Scientist: How does an antibody grip a mostly helical surface where arginines and glutamates crowd around exposed hydrophobic side chains? That is the problem posed by this site on the sporulation initiation factor Spo0A C-terminal domain-containing protein from Pumilibacter.

The target sequence is: MEKQVTRMTVQRLLISLGVTPKSNGYRYLTSAIMIKLEKRPGDVTMLRLCEQLGAENNATAASVERSMRFAIERAYNLNKLSGINDLFNAYVITKSPTLSDFIMYLVEYLDSFYQFDDLRIV

The starting antibody Fv is: VH: EVQLQESGPGLVKPSQSLSLTCTVTGYSITDDFDWNWLRQLPGNKLEWMGYINYLGFTDYNPSLKRRISITRDTSKNQFFLQLNSVTTEDTATYYCARNSYDLPGAMEYWGQGTSVTVSS VL: DIQMTQTTSSLSASLGDRVTISCRASQDIEKFLNWYQQKPDGTVKLLIYYASKLQSGVPSRFSGSGSGTDYSLTISNLDQDDIATYFCQQAEDDVLTFGGGTKLEIK

In silico complex, binder last:
């Protein structure tokens, strides 16, 4: 029985890291991570990702990019992003991650670790 | 280590266009961040004008939206301000700035500023 | 647009003093408030971001506080190098706006 990564899986992970539905970037980050999980590594640039999400949501690519960064920044300033370290059982976050790095960490966890991980690492 | 330097003409005639260059050293403008223009009008009025980000996307202050254009030349590591149809109300010190790694709305590195006078 | 108000435009103090500069937003900005120092030569430095977080390389005698609509910058043990104009700026909205500045002078 294989754990399935769904949109809800991504949403619950984001909420646990302090990216909540009240954040403008919540929906965009959910979709961005889902798109990255479905594509080969390197096939989707940040540029194309923001353009696609802008088109799908009747928003500019600039607005999409900034909304996602703002959501990460808010979560970091609320001291919630240290939860990424728990996902990898390692000290990987020492300061606010870039948008690209944040997406990369979550995609890596969901693609490589989630299948074999317990819901609680403790 | 990251440095920004404004350059351009200090005098512009009304109804013409104001054009400024920001030269960036110590960091590539395509790697990350928002690359902003700001100005300080008489009476200590600081105004955020807009940015071009590392992906080439732009966002502008709505008060300037119909007159402003921000572009870049990535091969020279420069970004540019163009403000059209200027009046004497556009007389200001103009700054370029890079936002903060930890808070995108905070301006971490500033250029020295360049004074622009709009006069006949 | 969110309006930022610094009601005190000029402040005079002595070396070694503790001064507090106030800033008020027209609506709740959820601590997305930054402080800048502009020296007389026009150079600008970020001092404080997110209401209370000290920018790297800024002396610990600078501190920020506040929430909601009311914020303040405190400078302890005032030094001659602190002669400057201090600006608050909100980053809650996409359109970034600044206070009118508070000029600090040493008696």

Colleague: It has to cover the nonpolar patches while accommodating the charges beside them. All structures here are computed, and their effects on binding are predicted rather than measured. Numbering is sequential along each chain, with H: marking the heavy chain, L: the light chain and no prefix the target. Each trial is compared with the incumbent, the best design so far.

Scientist: Take H:Y51D in CDR-H2, where the tyrosine only grazes A62 and R66. What happens?

Colleague: It is expected to hurt, so the starting design stays. No reliable binding pose emerges. Such faint contacts do not explain the loss, though the ring may support the loop in a way that a small, charged aspartate cannot.

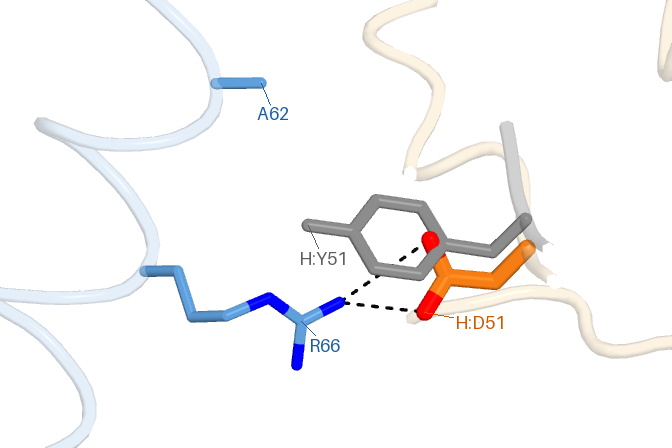
H:Y51D is shown near A62 and R66, with the old side chain gray, the new one orange and target residues blue. The close-ups each come from a single predicted structure, whose polar contacts are dashed; the text follows the consensus of the predictions, so the two can differ.

Scientist: In CDR-L1, L:F32 packs against F70 and R74. How does L:F32W fare?

Colleague: That substitution is computed to be unfavorable and is dropped. The complex cannot be modelled with confidence, but the bulkier indole may overfill a space that suits a phenyl ring.

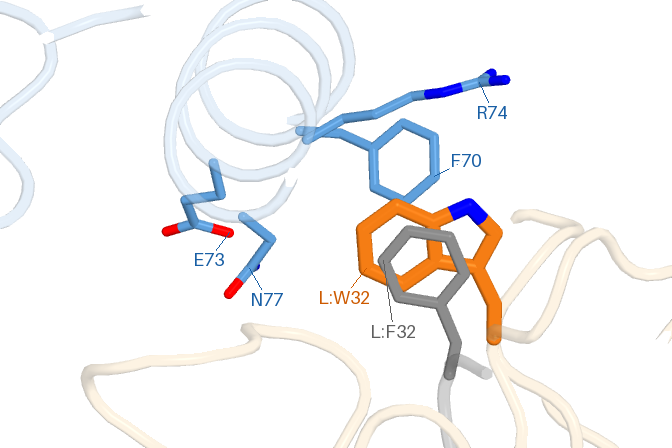
L:F32W is shown with F70, E73, R74 and N77.

Scientist: Nearby, L:E30 forms a salt bridge with R74. What about L:E30G?

Colleague: We keep the glutamate, because glycine is expected to hurt. The pose becomes uncertain. Removing the side chain leaves nothing here to pair with the arginine and may also loosen the loop.

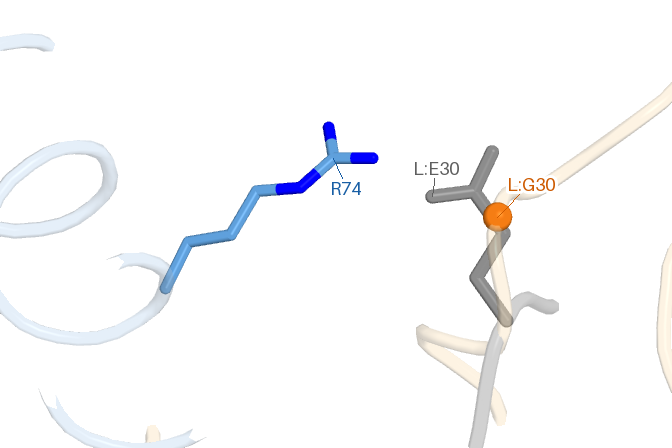
L:E30G is shown beside R74.

Scientist: H:T58, in CDR-H2, just brushes A62. What does H:T58R do?

Colleague: It is computed to be about neutral and is not adopted. The arginine also only brushes A62. Salt bridges appear elsewhere, from H:D59 to R66 and from L:E30 to K22, so extra charge pairs in a model need not mean a better design.

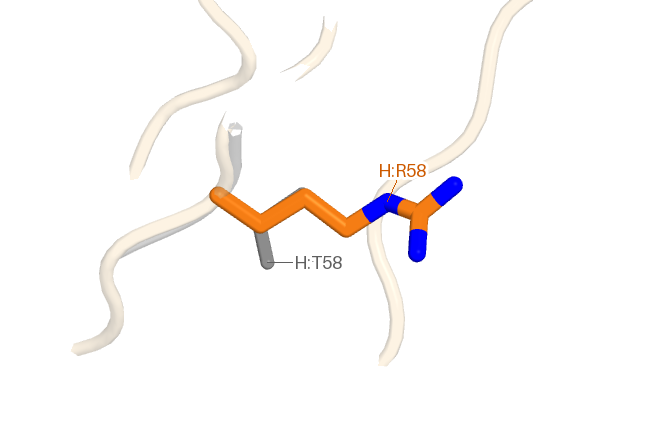
H:T58R is shown with no target residue close enough to be drawn.

Scientist: In the same loop, H:Y54 hydrogen-bonds to E65. And H:Y54F?

Colleague: This is expected to hurt badly, and the tyrosine stays. No dependable pose is found. Phenylalanine lacks only the hydroxyl, which suggests that donating a hydrogen bond to the E65 carboxylate is an important anchor.

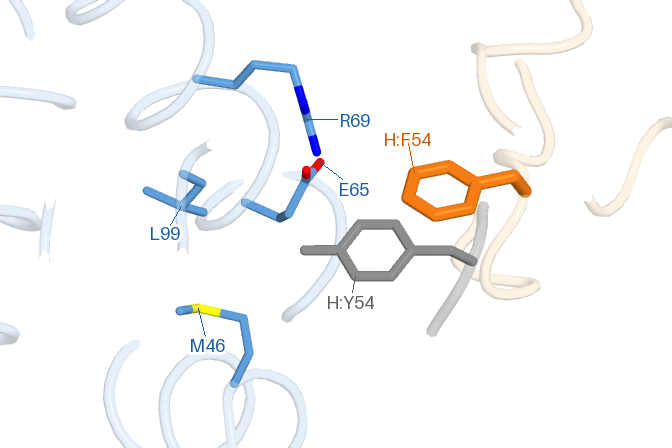
H:Y54F is shown with M46, E65, R69 and L99.

Scientist: In CDR-H3, H:G105 makes only glancing contact with R66. What comes of H:G105F?

Colleague: It is computed to be favorable, and this design becomes the incumbent. The new ring packs against R66 and F70. It probably fills space that glycine leaves empty, and both an arginine's long side chain and another phenyl ring make good partners for it.

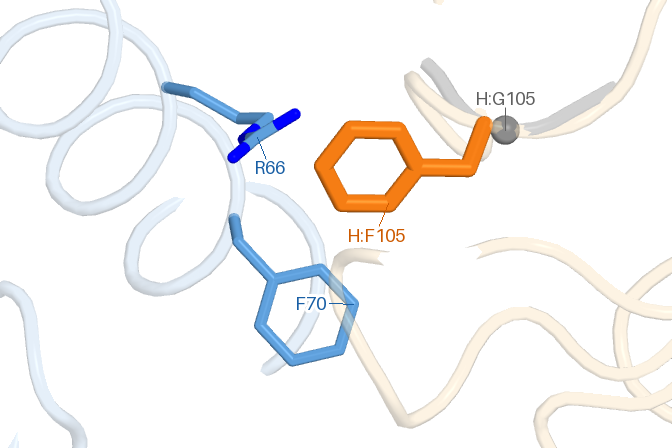
H:G105F is shown with R66 and F70.

Scientist: L:K53, in CDR-L2, hydrogen-bonds to N77. How does L:K53T compare?

Colleague: The substitution is computed to be strongly unfavorable, so the lysine remains. Threonine makes no lasting contact with the target. It can form hydrogen bonds, but is probably too short to reach N77.

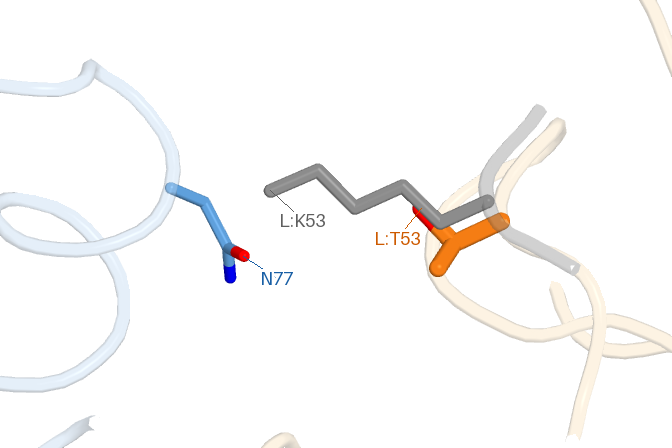
L:K53T is shown near N77.

Scientist: In CDR-L3, L:E92 hardly reaches F70. What is the prediction for L:E92Y?

Colleague: Tyrosine is expected to help, and it joins H:F105 in a new incumbent. It packs against F70, where an aromatic ring is plausibly a better neighbor than a carboxylate that prefers water.

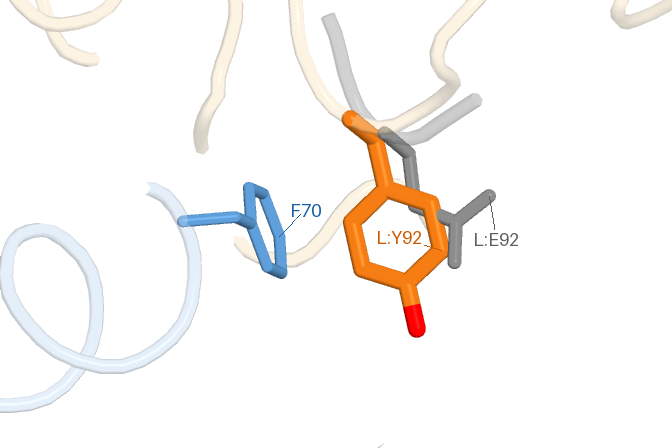
L:E92Y is shown beside F70.

Scientist: With that tyrosine resting on F70, what does L:Y92F do?

Colleague: Little change is expected, and the incumbent keeps L:Y92. Phenylalanine packs against F70 too, so the ring seems to be what counts. Unlike the hydroxyl of H:Y54, this one looks dispensable.

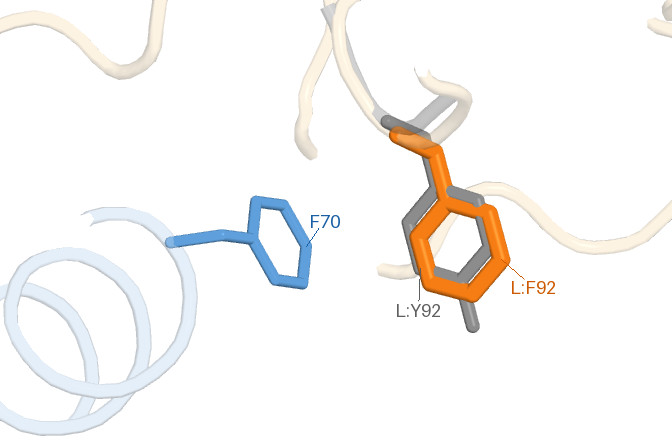
L:Y92F is shown beside F70.

Scientist: Back in CDR-H2, H:L55 lies against M46 and L47. What about H:L55E?

Colleague: Glutamate is expected to hurt severely and is not carried forward. The model gives no trustworthy pose. A likely cause is the cost of pressing a charge onto a hydrophobic patch, perhaps worsened by repulsion from nearby E65.

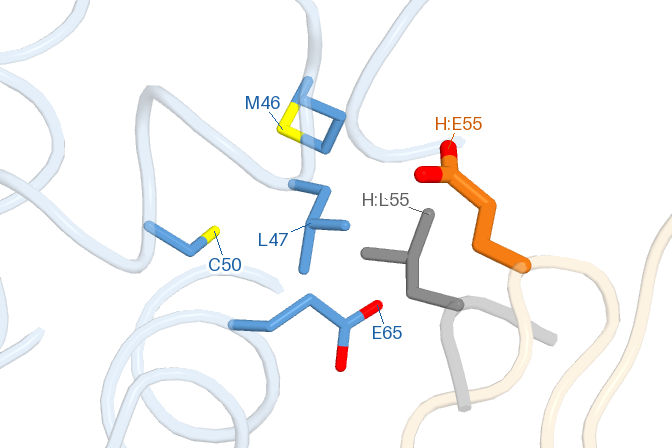
H:L55E is shown with M46, L47, C50 and E65.

Scientist: In the incumbent's CDR-H3, H:P104 only skims E73 and N77. How does H:P104S turn out?

Colleague: It is computed to be highly favorable, giving a new incumbent. The serine hydrogen-bonds to N77, which proline's side chain cannot do. A small polar group seems to suit this spot, and freeing the backbone from the proline ring may also let the loop settle.

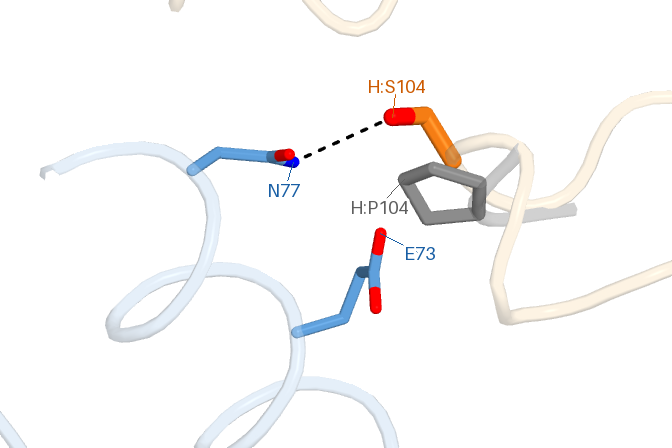
H:P104S is shown with E73 and N77.

Scientist: H:F57, in CDR-H2, spreads across L47, C50, E51, A61 and A62. What follows from H:F57L?

Colleague: The computed effect is roughly neutral, so phenylalanine stays. Leucine still packs against L47, A61 and A62, though no longer against C50 or E51. Covering the central nonpolar surface appears to be enough.

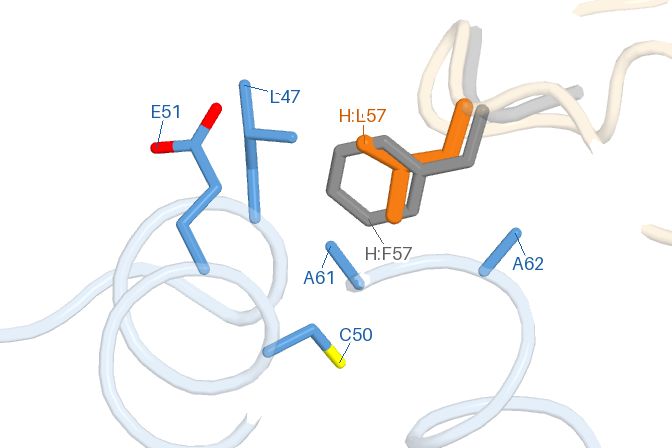
H:F57L is shown with L47, C50, E51, A61 and A62.

Scientist: L:Y92 still sits against F70. What does L:Y92F do now that H:S104 is present?

Colleague: Again it is expected to make little difference, and the tyrosine is retained. The packing on F70 persists. A salt bridge that the incumbent makes between L:E30 and K22 disappears, suggesting that this pair contributes little.

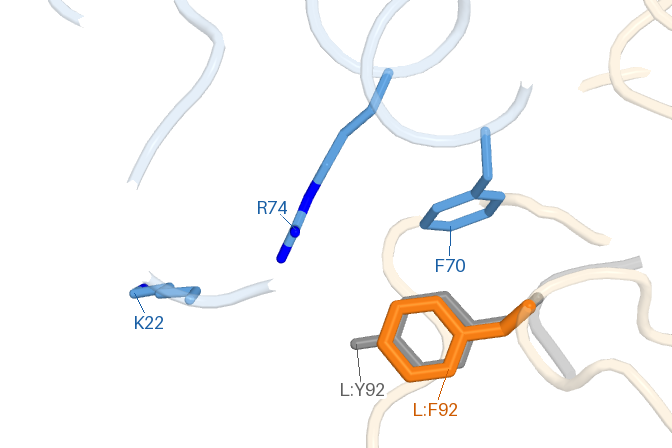
L:Y92F is shown with K22, F70 and R74.

Scientist: And H:F57M, replacing the ring that covers L47, C50, E51, A61 and A62?

Colleague: That is computed to be about even, leaving the incumbent in place. Methionine packs against L47, C50, A61, A62 and E65, while L:D94 gains a hydrogen bond to S63. Together with the leucine result, this suggests that the patch accepts hydrophobic side chains of different shapes.

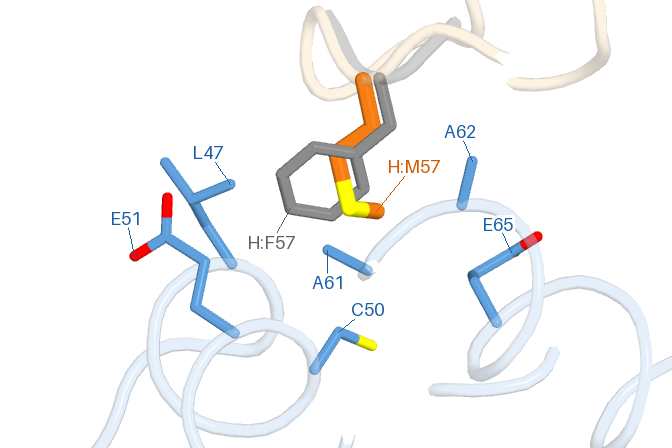
H:F57M is shown with L47, C50, E51, A61, A62 and E65.

Scientist: Which design is best overall?

Colleague: The one carrying H:G105F, L:E92Y and H:P104S. It is predicted to be far better than the start, and its interface is modelled with confidence.

Its sequences are: VH: EVQLQESGPGLVKPSQSLSLTCTVTGYSITDDFDWNWLRQLPGNKLEWMGYINYLGFTDYNPSLKRRISITRDTSKNQFFLQLNSVTTEDTATYYCARNSYDLSFAMEYWGQGTSVTVSS VL: DIQMTQTTSSLSASLGDRVTISCRASQDIEKFLNWYQQKPDGTVKLLIYYASKLQSGVPSRFSGSGSGTDYSLTISNLDQDDIATYFCQQAYDDVLTFGGGTKLEIK

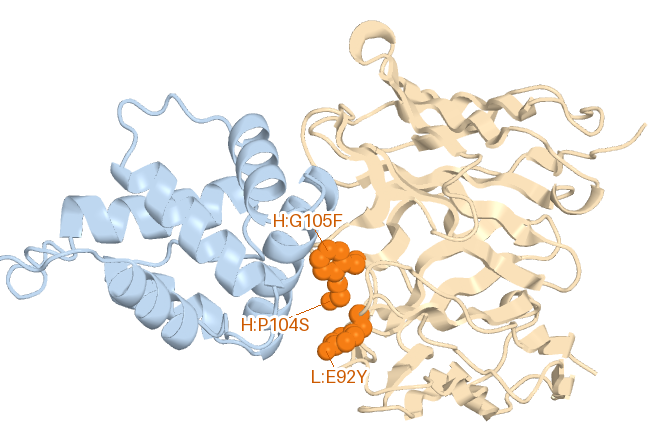
The whole final complex is shown with the target pale blue, the binder pale orange and side chains that differ from the start as orange spheres.

Scientist: So what does this target want from a binder?

Colleague: The predictions favor aromatic rings around F70: phenylalanine at H:105, which in the final model also lies against R66, R69 and E73, phenylalanine at L:32, and tyrosine or phenylalanine at L:92. On the other hydrophobic patch, they favor leucine at H:55 against M46 and L47, with phenylalanine, leucine or methionine at H:57.

Among polar contacts, they favor the H:Y54 hydroxyl for E65, both H:S104 and the long L:K53 near N77, and L:E30 opposite R74. The L:K53 hydrogen bond is not evident in the final model, so its role there is less certain. L:D94 pairing with R66, H:Y101 packing on R69, P97 and T98, and L:Y50 packing on N77 also carry the modelled interface, but no trial tests them.

The predictions argue against an acidic residue at H:51 or H:55, tryptophan at L:32, shortening L:E30 or L:K53, and removing the hydroxyl from H:Y54.